# Fitting a nanobody to a DUF448 domain-containing protein

How can a binder cover greasy side chains while also satisfying the acidic and polar groups beside them? This site on a DUF448 domain-containing protein from Eubacteriales offers both: Leu32, Val34 and Leu38 lie along a strand and loop, while a helix sets Ile73 and Ala76 between Glu72 and Glu79. All structures and outcomes here are computed, and none comes from an assay.

Target: MHIPKRMCIACRQMKQKSELIRIVKSGGNAVLDVSQKLSGRGAYICKSTECIDAAKKRRVLSKHFKTAVSDEIYDAAREMI

Starting nanobody: QVQLVESGGGLVQAGGSLRLSCVVSGSILGKTIMGWYRQAPGKQRELVAAILSEKTFPYVDSVKGRFTISKDNAKKTVYLQMNSLKPEDTADYFCNLQIISPSATIVWGQGTQVTVSS

Structure prediction before any mutation:
Amino acid sequence: MHIPKRMCIACRQMKQKSELIRIVKSGGNAVLDVSQKLSGRGAYICKSTECIDAAKKRRVLSKHFKTAVSDEIYDAAREMI
Amino acid sequence: QVQLVESGGGLVQAGGSLRLSCVVSGSILGKTIMGWYRQAPGKQRELVAAILSEKTFPYVDSVKGRFTISKDNAKKTVYLQMNSLKPEDTADYFCNLQIISPSATIVWGQGTQVTVSS
């Protein structure tokens, strides 16, 4: 069985997409993509408090997307755990 | 089942205003992201504005200062106030709901057409 893997931008480890939360940049804004079906450039973070909190503290989404990313995106991601 | 019904689209002259409404039917549990997307002919659907619970996200640059997203929780309605409309705002406008927990869910409305004539 082959399942697609993506890299978590916080811990840099490859994980199955089902273990990851997707955030997408669309129209210049970053938004949570709960279904992993929204169009746009994606970034992935593990479904874990450790990775989400690290990503928030280090502002990894803002750096990845080269745009301001609201803290509420990280907080919303935490709700998906 | 949760459903979204948009209204308020139409034909308007450049410089005019429209207010789009999106009524949510059904029961919602947990935090949501509600937003407006638009799709012009031959283009990909793009985010215009969104609200996470009570906070707004930054607007896309092309509509900044002209469009305002808001919501009325009692009426379960999200609005897009569009001012100073330009022909390039012509598109189908879609309401979107993402339910973050307990079960990730995405819902789209049917869309409402906005046509801005010069």

Numbering is sequential along each chain, rather than by an antibody scheme. Residues are the binder's unless assigned to the target. Each mutant is made from, and compared with, the best design so far, called the working design.

## I33D and I99P

Ile33 in CDR1 rests on target Leu32, and Ile99 in CDR3 grazes target Val34. Does binding go up, go down or stay flat after I33D and I99P?

Prediction: Down. The mutant has no reliable pose, so its contacts are unknown. A charge beside leucine may be costly, or proline may distort the loop.

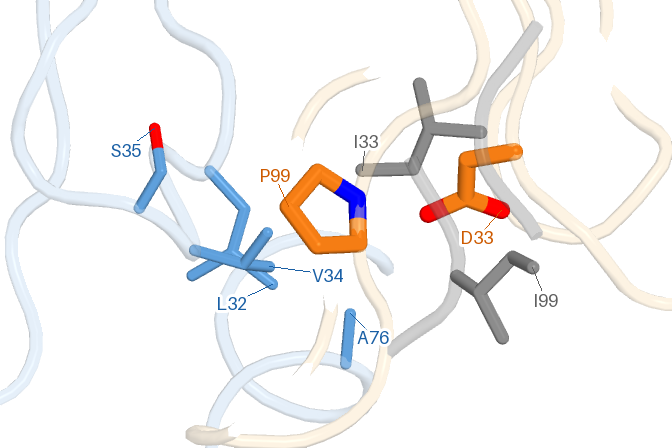
I33D and I99P laid onto the earlier pose near target Leu32, Val34 and Ala76, with old side chains gray, new ones orange and target residues blue. Throughout, dashed lines are the polar contacts of just the one model drawn; the text follows the consensus of the predictions, so the two can differ.

## L52I and I106D

Leu52 in CDR2 lies against target Glu72 and Ala76, and Ile106 in CDR3 against target Ser35 and Leu38. Is binding tighter or looser after L52I and I106D?

Prediction: Tighter, and both are kept. Ile52 meets target Glu72 and Ile73, Asp106 hydrogen-bonds to target Ser35, and framework Tyr37 picks up target Leu38. These gains may outweigh Asp106's nearness to the like-charged target Asp33 and Phe57's lost contact with target Val31.

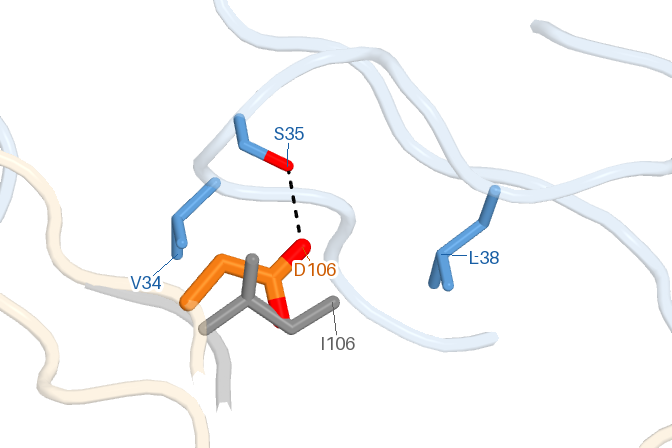
I106D beside target Val34, Ser35 and Leu38.

## K55R and P58I

In CDR2, Lys55 forms a salt bridge with target Glu72, and Pro58 makes a backbone hydrogen bond to target Asn29. Are K55R and P58I likely to make the binder stickier?

Prediction: Yes, likely stickier, so both carry forward. Arg55 finds no lasting partner, but Ser53 and Thr56 now hydrogen-bond to target Glu72. Ile58 packs against target Asn29 while Tyr59 supplies the backbone bond. The loop as a whole seems to sit better.

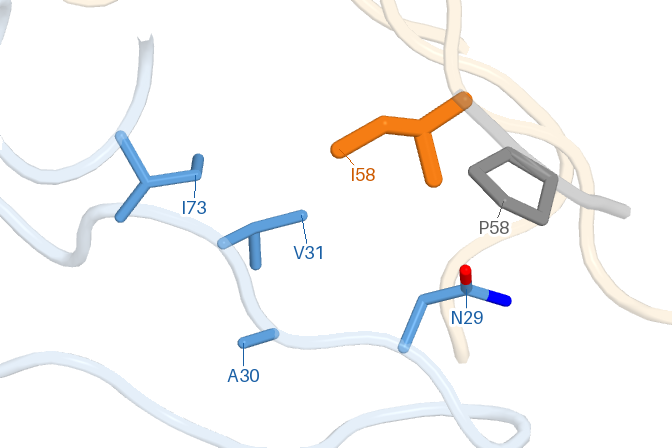
P58I near target Asn29, Ala30, Val31 and Ile73.

## K31R and T105Y

Lys31 in CDR1 leans on target Glu79, and Thr105 in CDR3 skims target Val34. How would you rate K31R with T105Y for binding?

Prediction: Beneficial, most likely, and both are retained. Arg31 forms salt bridges with target Glu72 and Glu79 and lies across target Ala76, while Tyr105 remains peripheral. Arginine's reach and broad charged head plausibly suit the spaced acids, although the replacements are not tested separately.

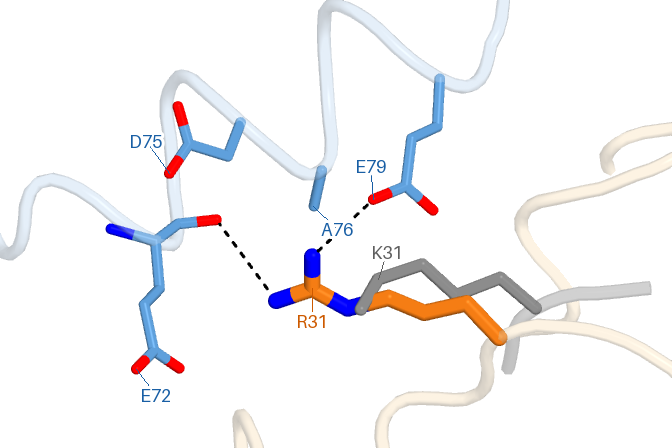
K31R facing target Glu72, Asp75, Ala76 and Glu79.

## G30S, R31K and T56S

Gly30 in CDR1 has no stable contact, Arg31 spans both target glutamates, and Thr56 hydrogen-bonds to target Glu72. You need a binder at least as good as the working design: does G30S with R31K and T56S clear that bar?

Prediction: No, it falls short. Ser30 adds no contact and Ser56 preserves the hydrogen bond, but Lys31 reaches only target Glu79. The lost span is the likeliest cause.

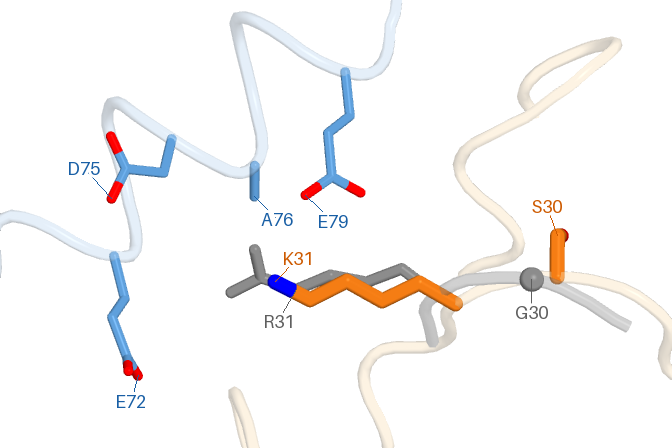
R31K and G30S near target Glu72, Asp75, Ala76 and Glu79.

## S101G

Ser101 in CDR3 only brushes target Glu79. Is binding up, down or flat after S101G?

Prediction: Up, and Gly101 stays. It lightly touches target Glu79 and Met80, and Gln98 gains packing against target Leu32. Glycine's small size and backbone freedom may let the loop settle against the target.

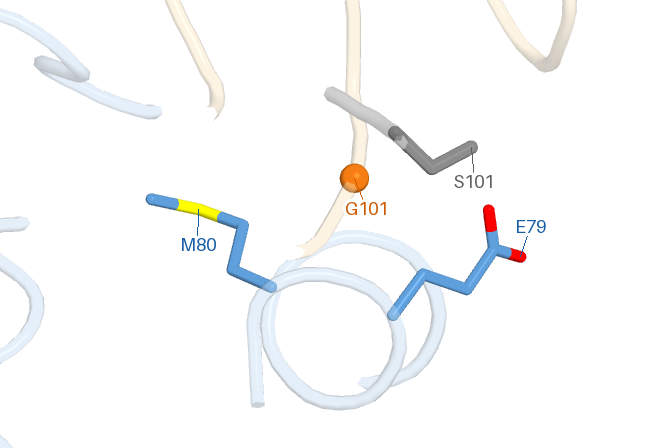
S101G beside target Glu79 and Met80.

## S53H and P102T

Ser53 hydrogen-bonds to target Glu72, and Pro102 in CDR3 sits against target Ile81. Do S53H and P102T give tighter or looser binding?

Prediction: Much looser. His53 bonds to target Glu79 instead, Thr102 makes only glancing contacts, and Arg31 leaves target Ala76. A new salt bridge from Arg55 to target Glu72 evidently fails to compensate. Either replacement could be unsettling the fit along the helix.

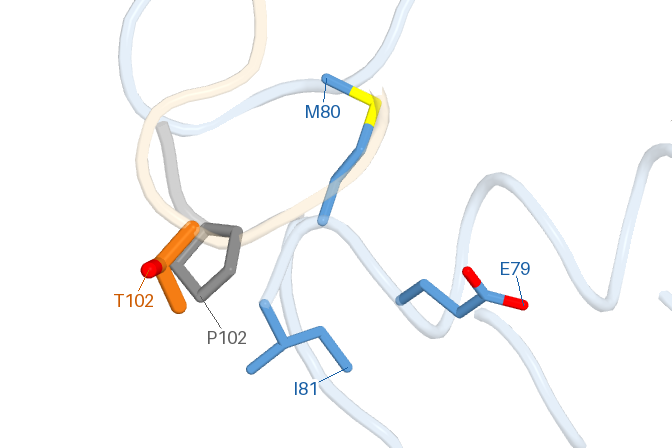
P102T near target Glu79, Met80 and Ile81.

## R31K and D106T

Arg31 now engages the target's Glu72 backbone, Ala76 and Glu79, while Asp106 rests on target Val34. Should R31K with D106T make the binder stickier?

Prediction: No, likely less sticky. Lys31 scarcely reaches target Glu79, and Thr106 only skims target Val34 and Ser35. Lysine again seems a poor substitute for arginine, though Thr106 may share the blame.

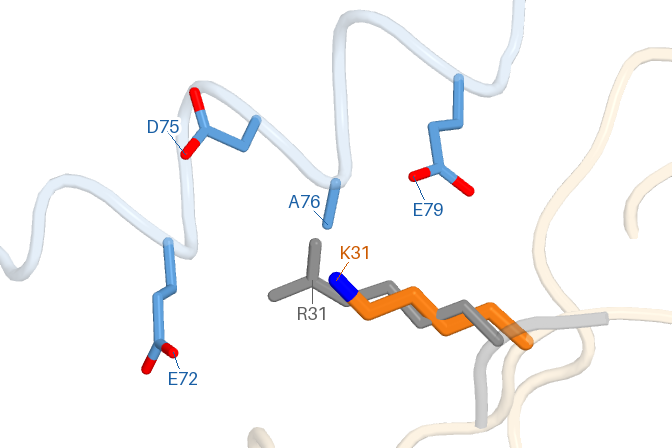
R31K opposite target Glu72, Asp75, Ala76 and Glu79.

## E54G and S103R

Neither Glu54 in CDR2 nor Ser103 in CDR3 holds a steady contact. How do E54G and S103R rate for binding?

Prediction: Harmful, most likely. Neither new residue engages the target. Ser53 loses its hydrogen bond to target Glu72, which pairs with Arg55 instead, so a shift in CDR2 may be responsible.

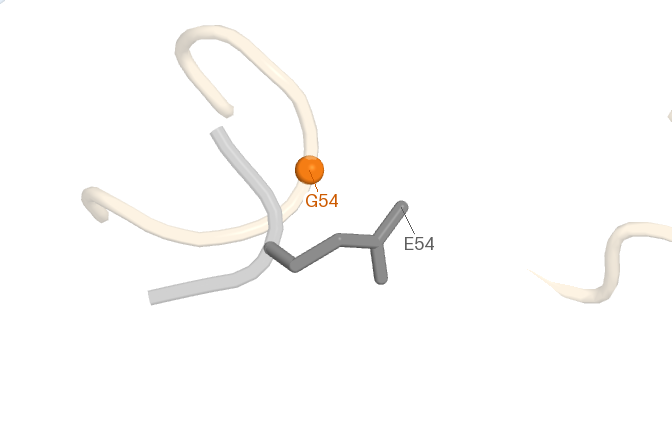
E54G, with no target residue close enough to draw.

## R31H, T56Y and G101F

Arg31 lies along the target helix, Thr56 bonds to target Glu72, and Gly101 grazes target Glu79 and Met80. Does the R31H, T56Y and G101F mutant at least match the working design?

Prediction: No, it falls below it. His31 contacts only target Glu79, and Phe101 finds no partner. Tyr56 covers target Ser70, Glu72 and Ile73 but gives up the hydrogen bond. Added aromatic surface apparently does not repay the lost polar contacts.

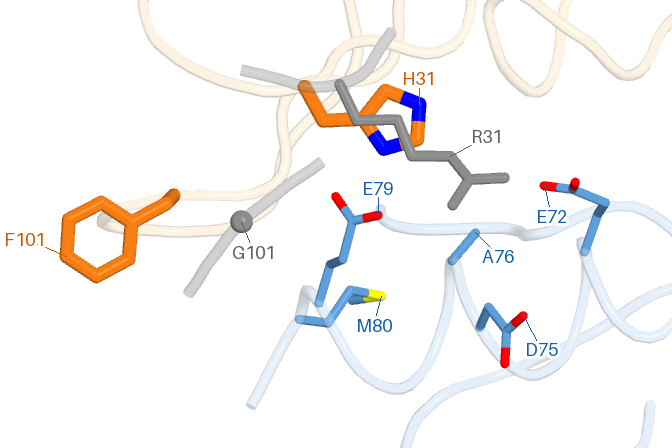
R31H and G101F near target Glu72, Ala76, Glu79 and Met80.

## M34S, E54A and Y59I

Met34 in CDR1 and Glu54 have no regular target partners, while the backbone of Tyr59 in CDR2 bonds to target Asn29. Where does binding go after M34S, E54A and Y59I: up, down or nowhere?

Prediction: Up, and all three are adopted. Ser34 and Ala54 make no steady contact, Ile59 just brushes target Asn29, and Arg31 regains its salt bridge to target Glu72. Removing an acid near an acidic helix may help, but E54G also does that in a weaker mutant, so the cause is unclear.

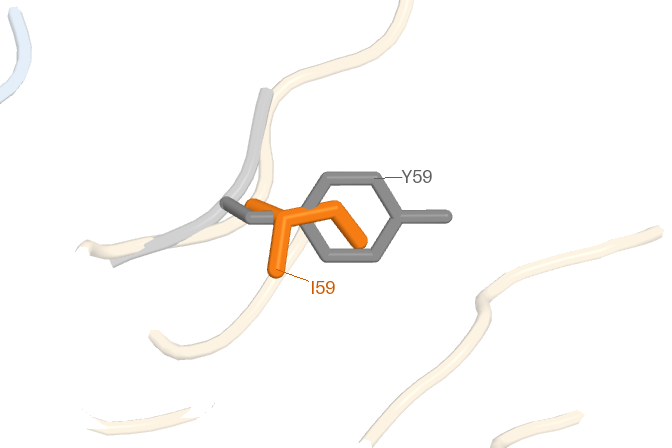
Y59I, with no target residue within drawing range.

## I100M and G101D

Ile100 in CDR3 presses against target Ala76 and Glu79, with Gly101 skimming target Glu79 and Met80. Will I100M and G101D tighten or loosen binding?

Prediction: They loosen it greatly. Met100 keeps only target Glu79, and Asp101 has no stable contact. Poorer packing and an acid placed near the target's glutamate could both contribute.

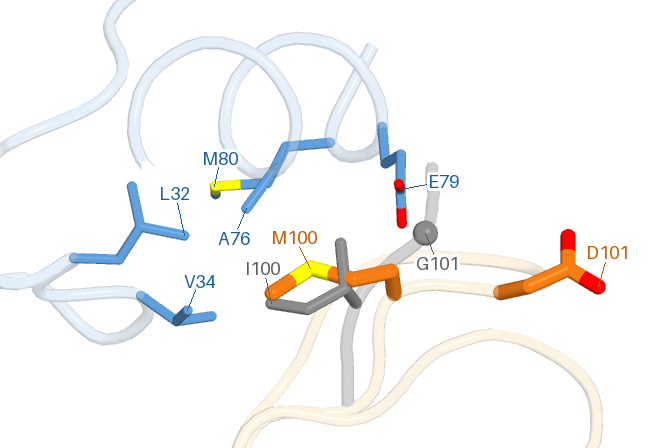
I100M and G101D near target Leu32, Ala76, Glu79 and Met80.

## I33L, I100T and P102G

Ile33 lightly touches target Leu32 and Ala76, Ile100 packs against the helix, and Pro102 grazes target Glu79, Met80 and Ile81. Are I33L, I100T and P102G likely to yield a stickier binder?

Prediction: No, probably less sticky. Leu33 and Thr100 both meet target Ala76, and Thr100 also contacts target Met80 and hydrogen-bonds to target Glu79. However, Gly102 loses touch and Arg31 loses its bridge to target Glu72. Those losses, or a floppier CDR3, may outweigh the gains.

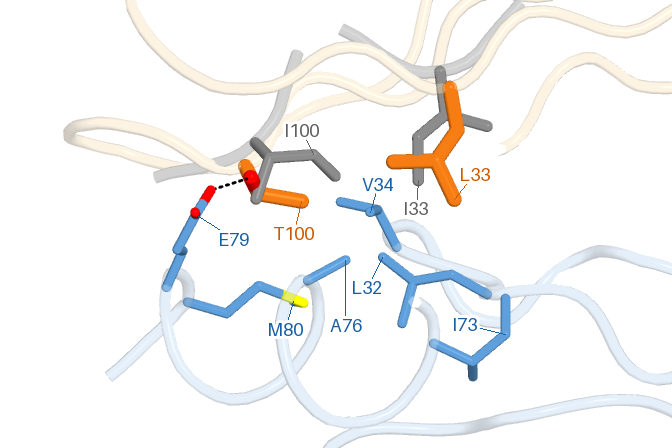
I100T and I33L near target Leu32, Ala76, Glu79 and Met80.

## I33Y

Ile33 makes only faint contact with target Leu32 and Ala76. How would you rate I33Y for binding?

Prediction: Very harmful, most likely. Tyr33 packs against target Ala76 and hydrogen-bonds to the backbone of target Glu72, so the contacts do not explain the drop. The ring may be too bulky to fit without strain.

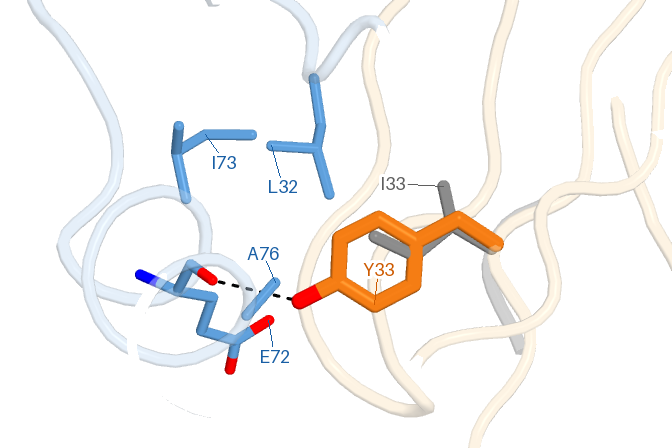
I33Y among target Leu32, Glu72, Ile73 and Ala76.

## G101L and D106E

Gly101 sits lightly by target Glu79 and Met80, and Asp106 contacts target Val34. Is the G101L and D106E mutant at least as good a binder as the working design?

Prediction: No, it falls far short. Leu101 merely grazes target Glu79, while Ile100 loses target Ala76 and Arg31 its bridge to target Glu72. Glu106 bonds to target Ser35 but approaches target Asp33. Since Asp106 shows similar contacts in an improved mutant, bulk at 101 is the stronger suspect.

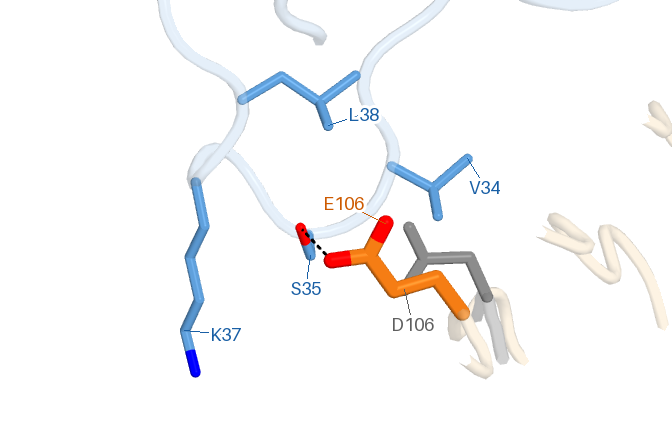
D106E beside target Val34, Ser35, Lys37 and Leu38.

## I58V and I100M

Ile58 rests on target Asn29, and Ile100 on target Ala76 and Glu79. Is binding up, down or flat after I58V and I100M?

Prediction: Down. Val58 keeps its partner, Met100 shifts to target Leu32 and Ala76, and Gly101 gains a backbone hydrogen bond to target Glu79. The contacts give no clear reason, though flexible methionine may fit less snugly than isoleucine.

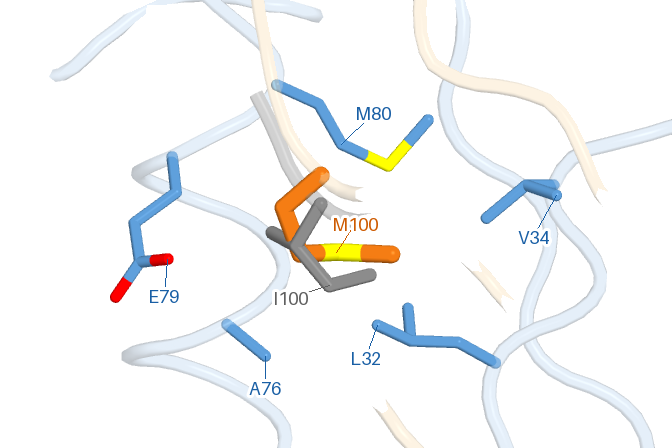
I100M among target Leu32, Val34, Ala76, Glu79 and Met80.

## What this target wants from a binder

The best design carries K31R, M34S, L52I, E54A, K55R, P58I, Y59I, S101G, T105Y and I106D. It is predicted to bind far better than the starting nanobody, with a confidently modelled interface.

Final nanobody: QVQLVESGGGLVQAGGSLRLSCVVSGSILGRTISGWYRQAPGKQRELVAAIISARTFIIVDSVKGRFTISKDNAKKTVYLQMNSLKPEDTADYFCNLQIIGPSAYDVWGQGTQVTVSS

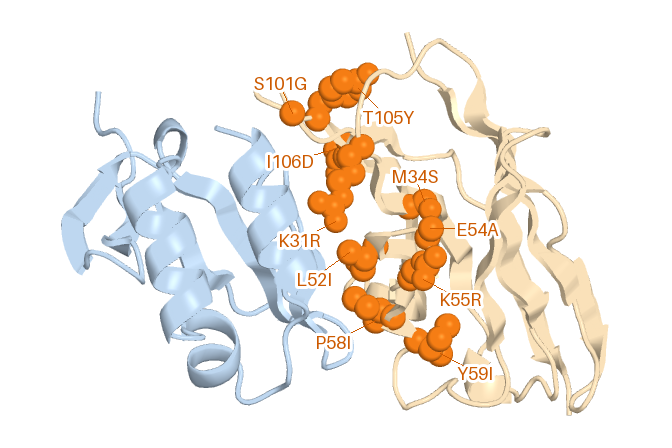
The final complex, with the target pale blue, the binder pale orange and side chains that differ from the start as orange spheres.

At the target helix, the predictions favor Arg31 spanning Glu72 and Glu79, with the small hydroxyl side chains of Ser53 and Thr56 bonding to Glu72. They favor compact hydrophobic residues alongside: Ile52 on target Ile73, and Ile100 on target Ala76 and Glu79, followed by Gly101 and Pro102.

On the target's strands and loops, Gln98 bonds to the Leu32 backbone and joins Ala104 and Asp106 around Val34, while Ile58 covers Asn29. The framework contributes too, with Leu47 on target Ser26 and Val31, and Tyr37 and Trp108 on target Leu38.

The clearest predicted liability is tyrosine at 33. Lysine or histidine at 31, methionine or threonine at 100, and bulky or acidic residues at 101 also appear only in mutants with weaker predicted binding than their working design, though always with other replacements. Overall, the predictions favor arginine and small hydroxyls for the target's acids, and modestly sized side chains for the surface between them.